The nanobody covered a mostly helical surface of the von Willebrand factor A domain-containing protein 5A-like from Saccostrea, where hydrophobic side chains lay among lysines and acidic residues, with loops alongside. The target sequence may represent one domain of that protein.

Target sequence: SFSEESSSDEFDEELHEECCFETPIIPKPSGLKEEKRDQPMKMLKLIENQKFDGSWELTETISKILGKSQNEIKTSATIQDVNVWTTALAIAFLRKYFINQRDEWEMIEEKALKWLKTRNVEGKDVVQEATTFLST

Starting nanobody: QVQLVESGGGLVQAGGSLRLSCAASGSVSLISIDGWYRQAPGKERELVAAILVGSGSTYYADSVKGRFTISRDNAKNTVYLQMNSLKPEDTAVYYCAALLKDDIDLYWGQGTQVTVSS

A model of the two together, with the target as the first chain:
């Protein structure tokens, strides 16, 4: 039944037409490419959620931005501190999806990498693991 | 759930000014970021300006910096885009967009046409 939307009704077998013509060509957002596009508003939301110390906490908002459930993130952590892992994931996300806007988040990344050093974590190694995780 | 309704579009001469408005209704207390996108025929929709509701911080695309100003009336839940020194390449359908605090999907208005003529 996925191909017979009521356009085949007997009183109006023709295709049902939209009744409002003031703006005849308004593309619906749901018809756009649904790939994880670089939507700069998502980048801005991630940046807004960085804590003052440079880290990110795992929240529903952050997990949704990253495209992974909170359970997936917690379970995939090879490091005991989930905030270390979430912070690495945020850096990896910016690098993967917003490389062309790096000047907007370059200082955000620097702050996060500094914070990771204070947590006895090699930022280079954990961000690489996070990059791999986001690709799966 | 929010509804976004744009207004203020129209035809304007190059060098002119236009002010767009976007009134939000519904669960408006959940809005965390408002933005304006535009889409010219045959081109991808692009972010023009955004404002973070909590901090008031703003973002502008390079092509509009110094010419466009985004602002928000928090009491009215209305976001504005003041467009000055308009150029023919600013011609597009302008869409209001919002992100909610706990949602990553953008909510969109239906768009308002801006046409800049010589």
């Amino acid at each position: 039944s996925f191909s017979e939307e009521s356009s085949s009704d007997e009183f109006d077998e023709e295709l049902h037409e939209e009744c409002c013509f003031e703006t005849p060509i308004i593309p619906k957002p749901s018809g756009l490419k649904e790939e994880k596009r670089d939507q700069p508003m998502k980048m801005l939301k991630l940046i807004e959620n960085q804590k003052f110390d440079g880290s990110w906490e795992l929240t529903e908002t952050i997990s949704k931005i990253l495209g992974k459930s909170q359970n997936e993130i917690k379970t995939s952590a090879t490091i005991q501190d989930v905030n270390v892992w979430t912070t690495a994931l945020a850096i990896a996300f910016l690098r993967k999806y917003f490389i062309n806007q790096r000047d907007e988040w370059e200082m955000i990344e620097e702050k996060a990498l500094k914070w990771l050093k204070t947590r006895n974590v090699e930022g280079k190694d954990v961000v690489q693991e996070a990059t791999t995780f986001l690709s799966t | 759930q929010v509804q976004l309704v744009e207004s203020g579009g129209g035809l304007v001469q190059a060098g002119g000014s236009l002010r767009l408005s976007c009134a939000a209704s519904g669960s408006v207390s959940l809005i965390s970021i408002d933005g304006w996108y535009r889409q010219a025929p045959g081109k991808e929709r692009e972010l023009v300006a955004a404002i973070l509701v909590g901090s008031g911080s703003t973002y502008y695309a390079d092509s509009v910096k110094g010419r466009f100003t985004i602002s928000r009336d928090n009491a009215k839940n209305t976001v504005y885009l003041q467009m000055n020194s308009l150029k023919p390449e600013d011609t597009a359908v302008y869409y209001c967009a919002a992100l909610l605090k706990d949602d990553i999907d953008l909510y969109w208005g239906q768009g308002t046409q801006v046409t800049v003529s010589s």

All structures and effects on binding were computed, and are best read as plausible estimates rather than measurements. Residues are numbered sequentially along each chain, not by an antibody scheme. Every substitution was made in the binder, and each step was compared with the working design, the best design up to that point.

The first step, D102S in CDR3, left predicted affinity essentially unchanged. The aspartate had only grazed target K45, T61 and K64, and the serine, in a shifted pose, grazed T61 alone. Despite the two nearby lysines, the negative charge appeared to contribute little. The starting sequence remained the working design.

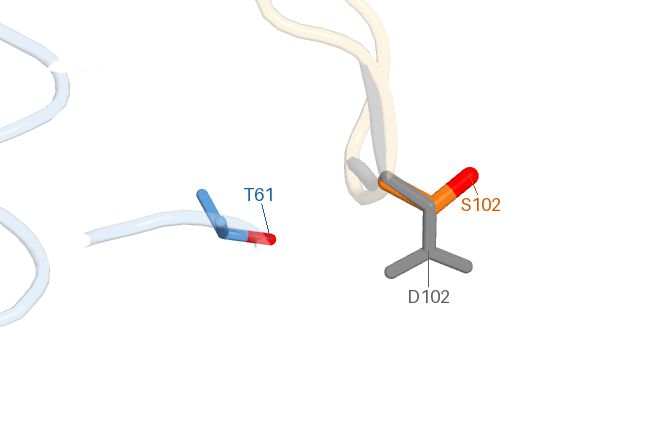
D102S near target T61, with the old binder laid onto the new pose, the old side chain in gray, the new one in orange and the target residue in blue. Each close-up shows one of several predicted models, with close polar atoms joined by dashes; a bond that most other predictions lack is treated as absent in the text.

I33Y in CDR1 was expected to reduce affinity greatly. The isoleucine had rested against target M41, L44 and K45, whereas the tyrosine variant could not be placed reliably on the target. A compact aliphatic side chain suits this largely nonpolar helix face, and the larger, polar-tipped ring probably did not fit. I33 was retained.

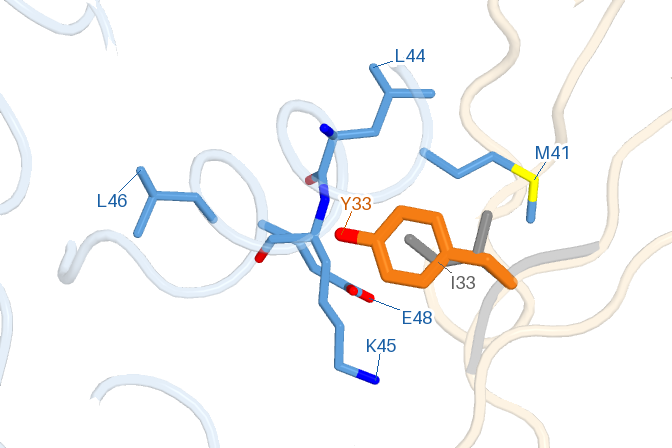
I33Y laid onto the earlier pose, with target M41, L44, K45 and E48.

With D102A, predicted affinity was about the same as that of the working design. The pose moved, and the aspartate's marginal contacts again dwindled to a light touch on target T61. Alanine has neither charge nor hydroxyl, so side-chain polarity seemed unimportant here. The substitution was not carried forward.

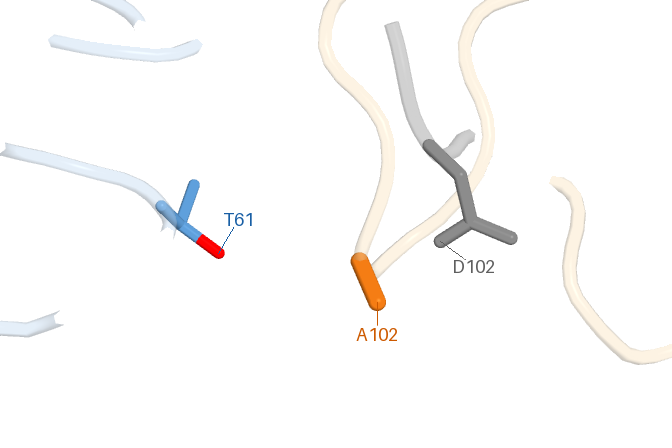
D102A beside target T61.

L52R in CDR2 underperformed in silico and was discarded. The leucine had lain against target L44 and E48, and no dependable binding mode emerged with arginine. Although arginine could in principle pair with that glutamate, the result suggested that hydrophobic cover of target L44 was worth more.

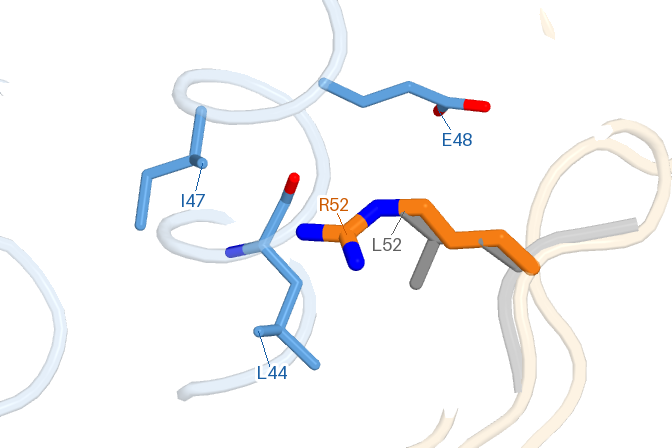
L52R superimposed on the earlier pose, with target L44, I47 and E48.

The next step combined D34Y in CDR1 with I104V in CDR3, and predicted affinity increased. Position 34 only brushed target M41 before and after, while valine kept the isoleucine's packing against target K64 and I65. As the pose adjusted, binder Y37 lost its hydrogen bond to target Q39, and binder L106 lost its contact with the same residue. These contacts did not explain the gain. Removing a charge near target M41 may have helped, but neither substitution was tested alone at this step. Both entered the working design.

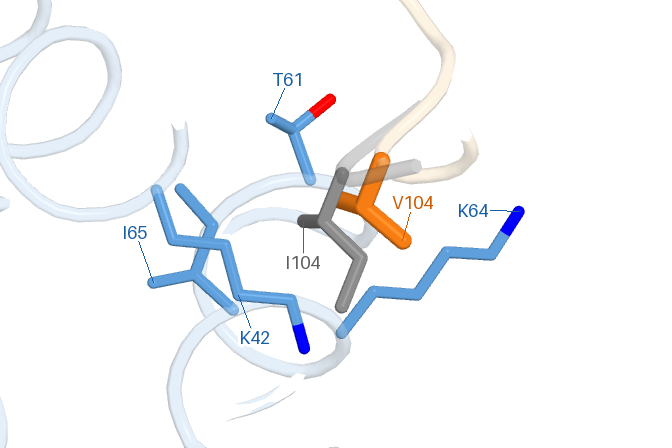
I104V, one of the paired substitutions, with target K42, T61, K64 and I65.

L99K in CDR3 made predicted affinity much lower. The leucine had packed against target M41 and K45, and the lysine variant had no well-defined placement. A positive charge between a methionine and another lysine would probably suffer both desolvation and repulsion. The working design kept its leucine.

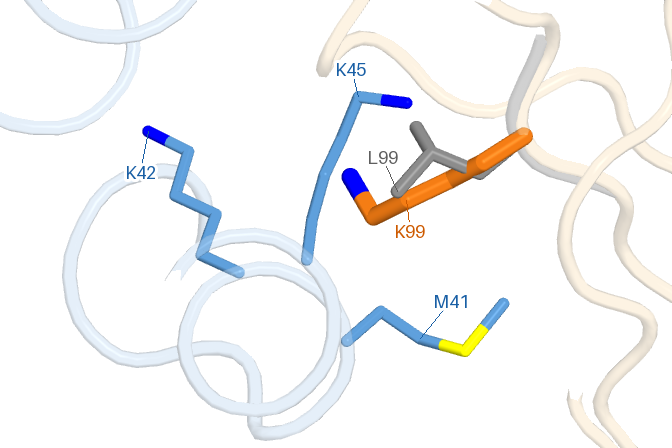
L99K laid onto the earlier pose, with target M41, K42 and K45.

After V104S, predicted affinity decreased. Serine kept contact with target K64 and made a backbone hydrogen bond to target K42, but gave up the valine's packing on target I65. In the altered pose, binder Y37 regained its hydrogen bond to target Q39 and met target P40, and binder A97 reached target M41. These additions apparently did not make up for the loss of a branched, nonpolar side chain, and valine stayed.

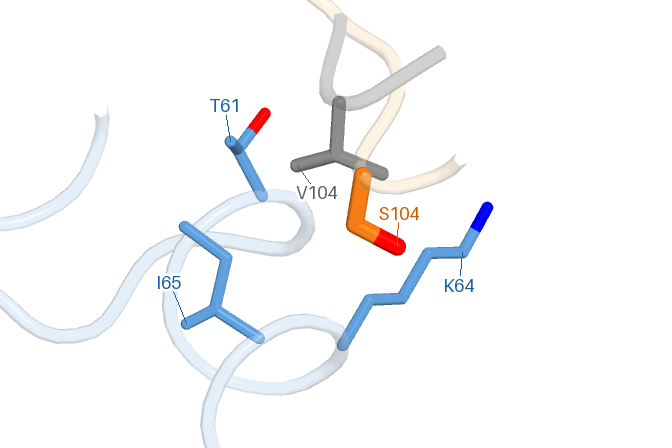
V104S with target T61, K64 and I65.

S32V in CDR1 was expected to reduce affinity. The serine had hydrogen-bonded to target K45, whereas valine, which has no hydroxyl, only skimmed target K45 and E48. The binder repositioned and its D103 gained a backbone hydrogen bond to target K45, but a small polar residue still seemed better suited to this charged spot. The substitution was dropped.

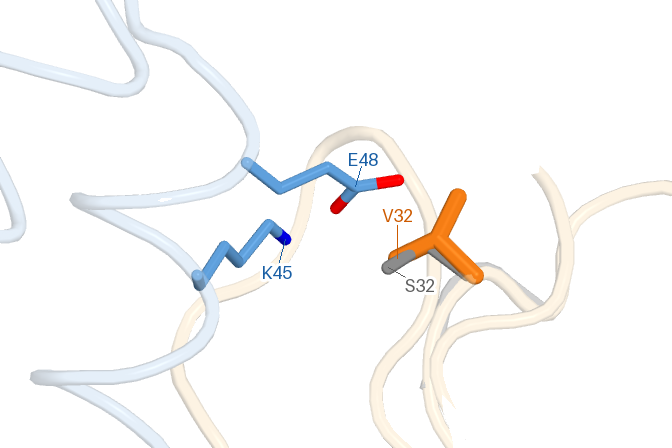
S32V near target K45 and E48, with the old binder laid onto the new pose.

Y59N in CDR2 and L106N in CDR3, introduced together, underperformed in silico. The tyrosine had leaned on target L44 and E104; its replacement kept the former contact and hydrogen-bonded to the latter. At position 106, asparagine preserved the contact with target M41 and added a hydrogen bond to target Q39 and a backbone-to-backbone one with target E34. The accompanying shift brought binder Y37 against target P40 and binder A97 against target M41, but it also put binder D62 near the like-charged target D103 and broke the bond between binder S32 and target K45. New hydrogen bonds must repay the cost of displacing water, and these may not have offset the smaller nonpolar surface and the repulsion. The loss could not be assigned to either substitution, and neither was kept.

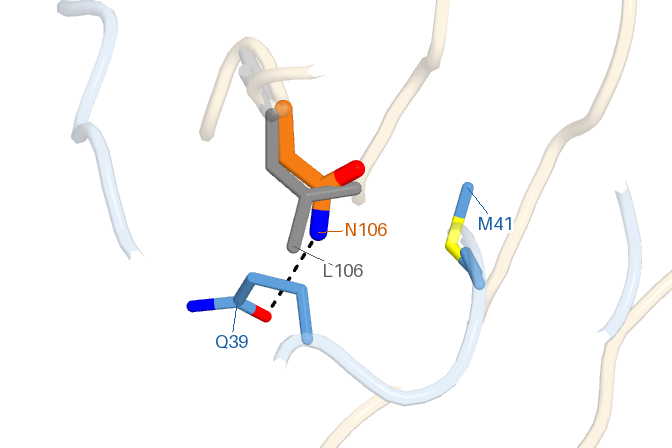
L106N near target Q39 and M41, with the old binder superimposed on the new pose.

With S57R in CDR2, predicted affinity was much higher. The serine had made no consistent contact with the target. Arginine reached far enough to lie against target I47, form a salt bridge with target E104 and hydrogen-bond to that residue's backbone. In the adjusted pose, binder I33 also met target E48. The gain plausibly arose because a long aliphatic stem and a charged tip matched neighboring hydrophobic and acidic groups without sacrificing an existing contact. R57 joined the working design.

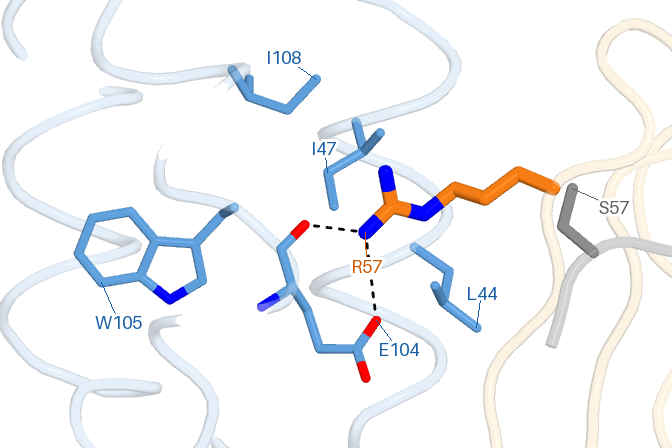
S57R with target L44, I47, E104, W105 and I108.

L99S outperformed the working design in silico and was carried forward. The leucine's packing on target M41 and K45 gave way to a hydrogen bond from serine to K45. The bonds around this target lysine rearranged with the pose: binder D103 gained a backbone hydrogen bond to it, while those from binder S32 and the K101 backbone were lost. Together with L99K, this suggested that position 99 could accommodate a hydrophobic residue, but favored a small, neutral partner for the lysine and tolerated a long, positive one poorly.

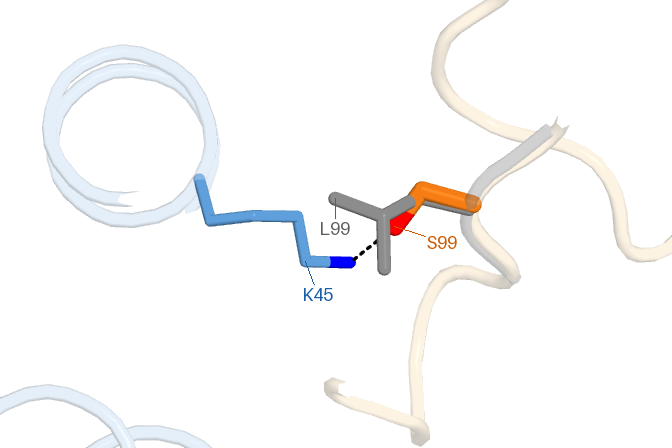
L99S beside target K45, with the old binder laid onto the new pose.

D103E in CDR3 had no appreciable effect on predicted affinity and was not adopted. Both residues bonded to target K45 through the backbone, an interaction that should depend little on the length of the acidic side chain.

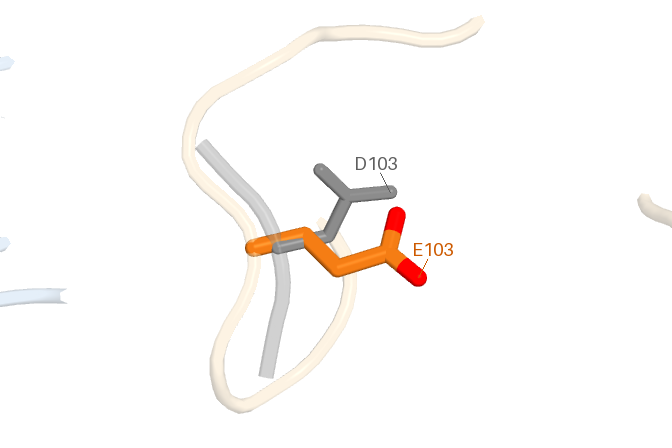
D103E, with the old binder laid onto the new pose and no target residue near enough to be drawn.

D102G performed on a par with the working design in silico. In a shifted pose, glycine formed a backbone hydrogen bond to target T61, which the aspartate had merely brushed. The bond brought no evident benefit, in keeping with the indifference of this position to serine and alanine. D102 remained.

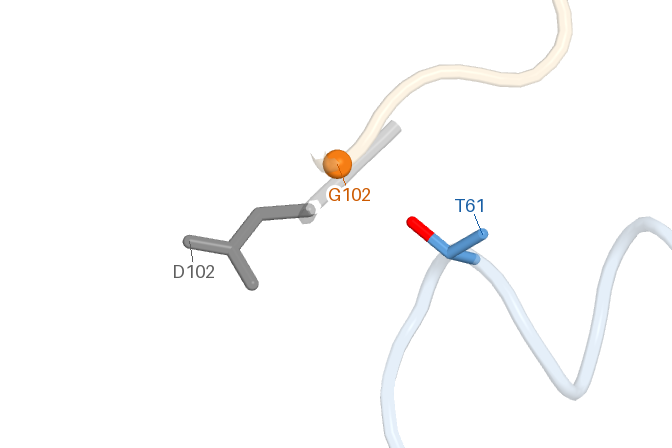
D102G next to target T61.

When I33W in CDR1 was paired with K101D in CDR3, predicted affinity decreased sharply. The isoleucine had nestled among target M41, L44, K45 and E48, while the lysine had only a glancing contact with target K45. The variant yielded no trustworthy pose and was rejected. Crowding by tryptophan would agree with the result for I33Y, although a contribution from the charge reversal could not be excluded.

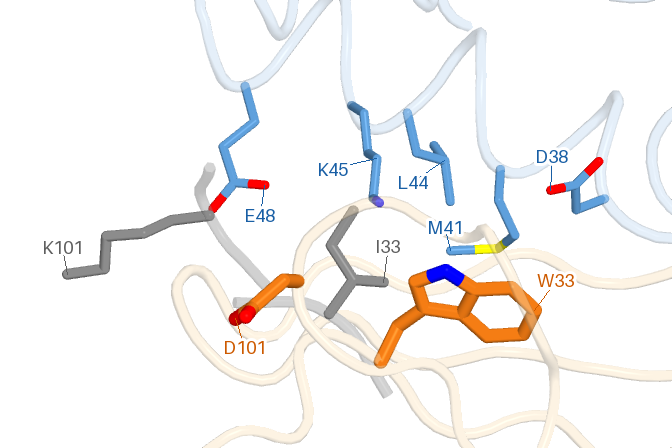
I33W and K101D with target D38, M41, L44, K45 and E48.

V104T was expected neither to enhance nor to reduce affinity. Valine by now packed against target T61 and K64, and threonine kept both contacts while adding target L32 as the pose moved. Threonine shares the branched shape that serine lacks, so shape may have mattered more here than the presence of a hydroxyl. The working design was unchanged.

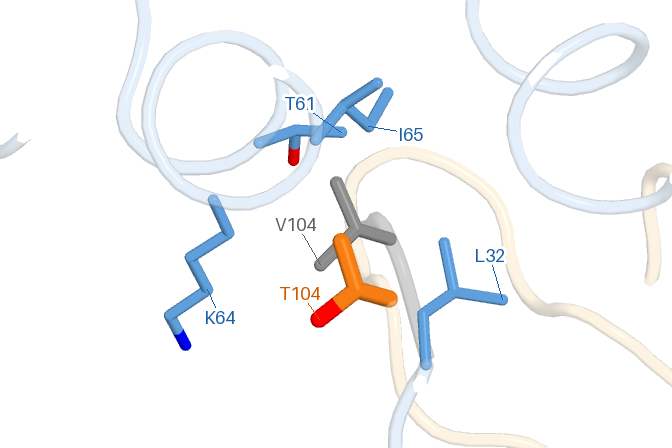
V104T with target L32, T61, K64 and I65.

V104I, which restored the starting residue, left predicted affinity about level, and valine was retained. The pose shifted, and packing moved from target T61 and K64 to K64 and I65. This equivalence hinted that D34Y accounted for the earlier paired gain, although the comparison was indirect because positions 57 and 99 had since changed.

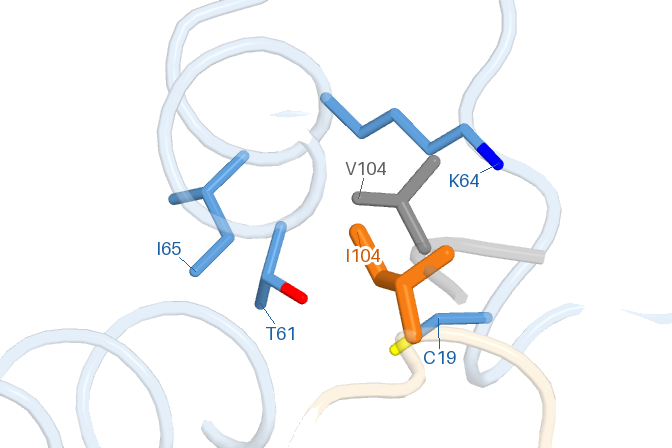
V104I with target C19, T61, K64 and I65.

L106I gave a predicted affinity similar to that of the working design and was not kept. Leucine had rested on target M41, whereas isoleucine, in a changed pose, made only faint contact with target P29 and M41. Close packing at this position thus appeared dispensable.

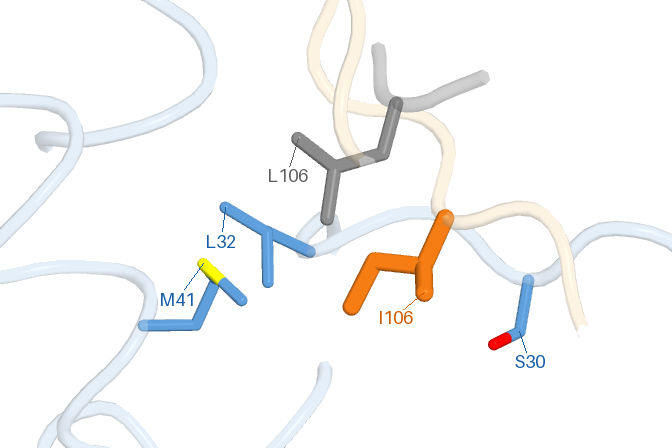
L106I with target S30, L32 and M41.

The best design overall carried D34Y, S57R, L99S and I104V. Its predicted affinity was much higher than that of the starting nanobody, and its interface was modelled with confidence.

Final nanobody: QVQLVESGGGLVQAGGSLRLSCAASGSVSLISIYGWYRQAPGKERELVAAILVGSGRTYYADSVKGRFTISRDNAKNTVYLQMNSLKPEDTAVYYCAASLKDDVDLYWGQGTQVTVSS

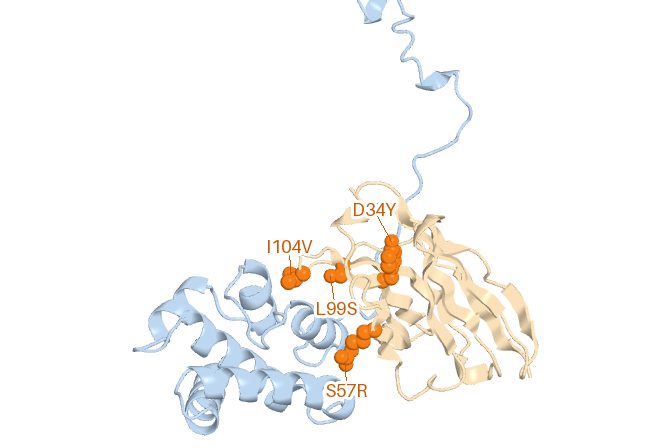
The whole final complex, with the target in pale blue, the binder in pale orange and the side chains that differ from the start as orange spheres.

Overall, the predictions favored a binder that covered the hydrophobic patch around target P40, M41 and L44 and offered polar partners to the charges beside it. Binder I33, L52 and Y59, with framework Y37 and L47, supplied the cover, and aliphatic side chains were preferred over the alternatives tried at positions 33 and 52. The largest gain came from arginine at position 57, spanning target I47 and E104. Target K45 was best served by a small, neutral hydrogen-bonding residue at position 99, supported by the backbone of binder L100 and D103. Serine was also favored at position 32, where it ultimately bonded to target E48. Binder E44 formed a salt bridge with target K36 and binder R45 lay against target P29, although neither was varied.

Position 104 accepted any of the branched residues valine, isoleucine and threonine, and tyrosine at position 34 was a likely but unproven benefit. Position 102 was permissive, and positions 103 and 106 tolerated conservative changes. The predictions argued against large aromatic residues at position 33, arginine at 52, lysine at 99, valine at 32, serine at 104, and the joint replacement of Y59 and L106 with asparagine, even though that pair added hydrogen bonds.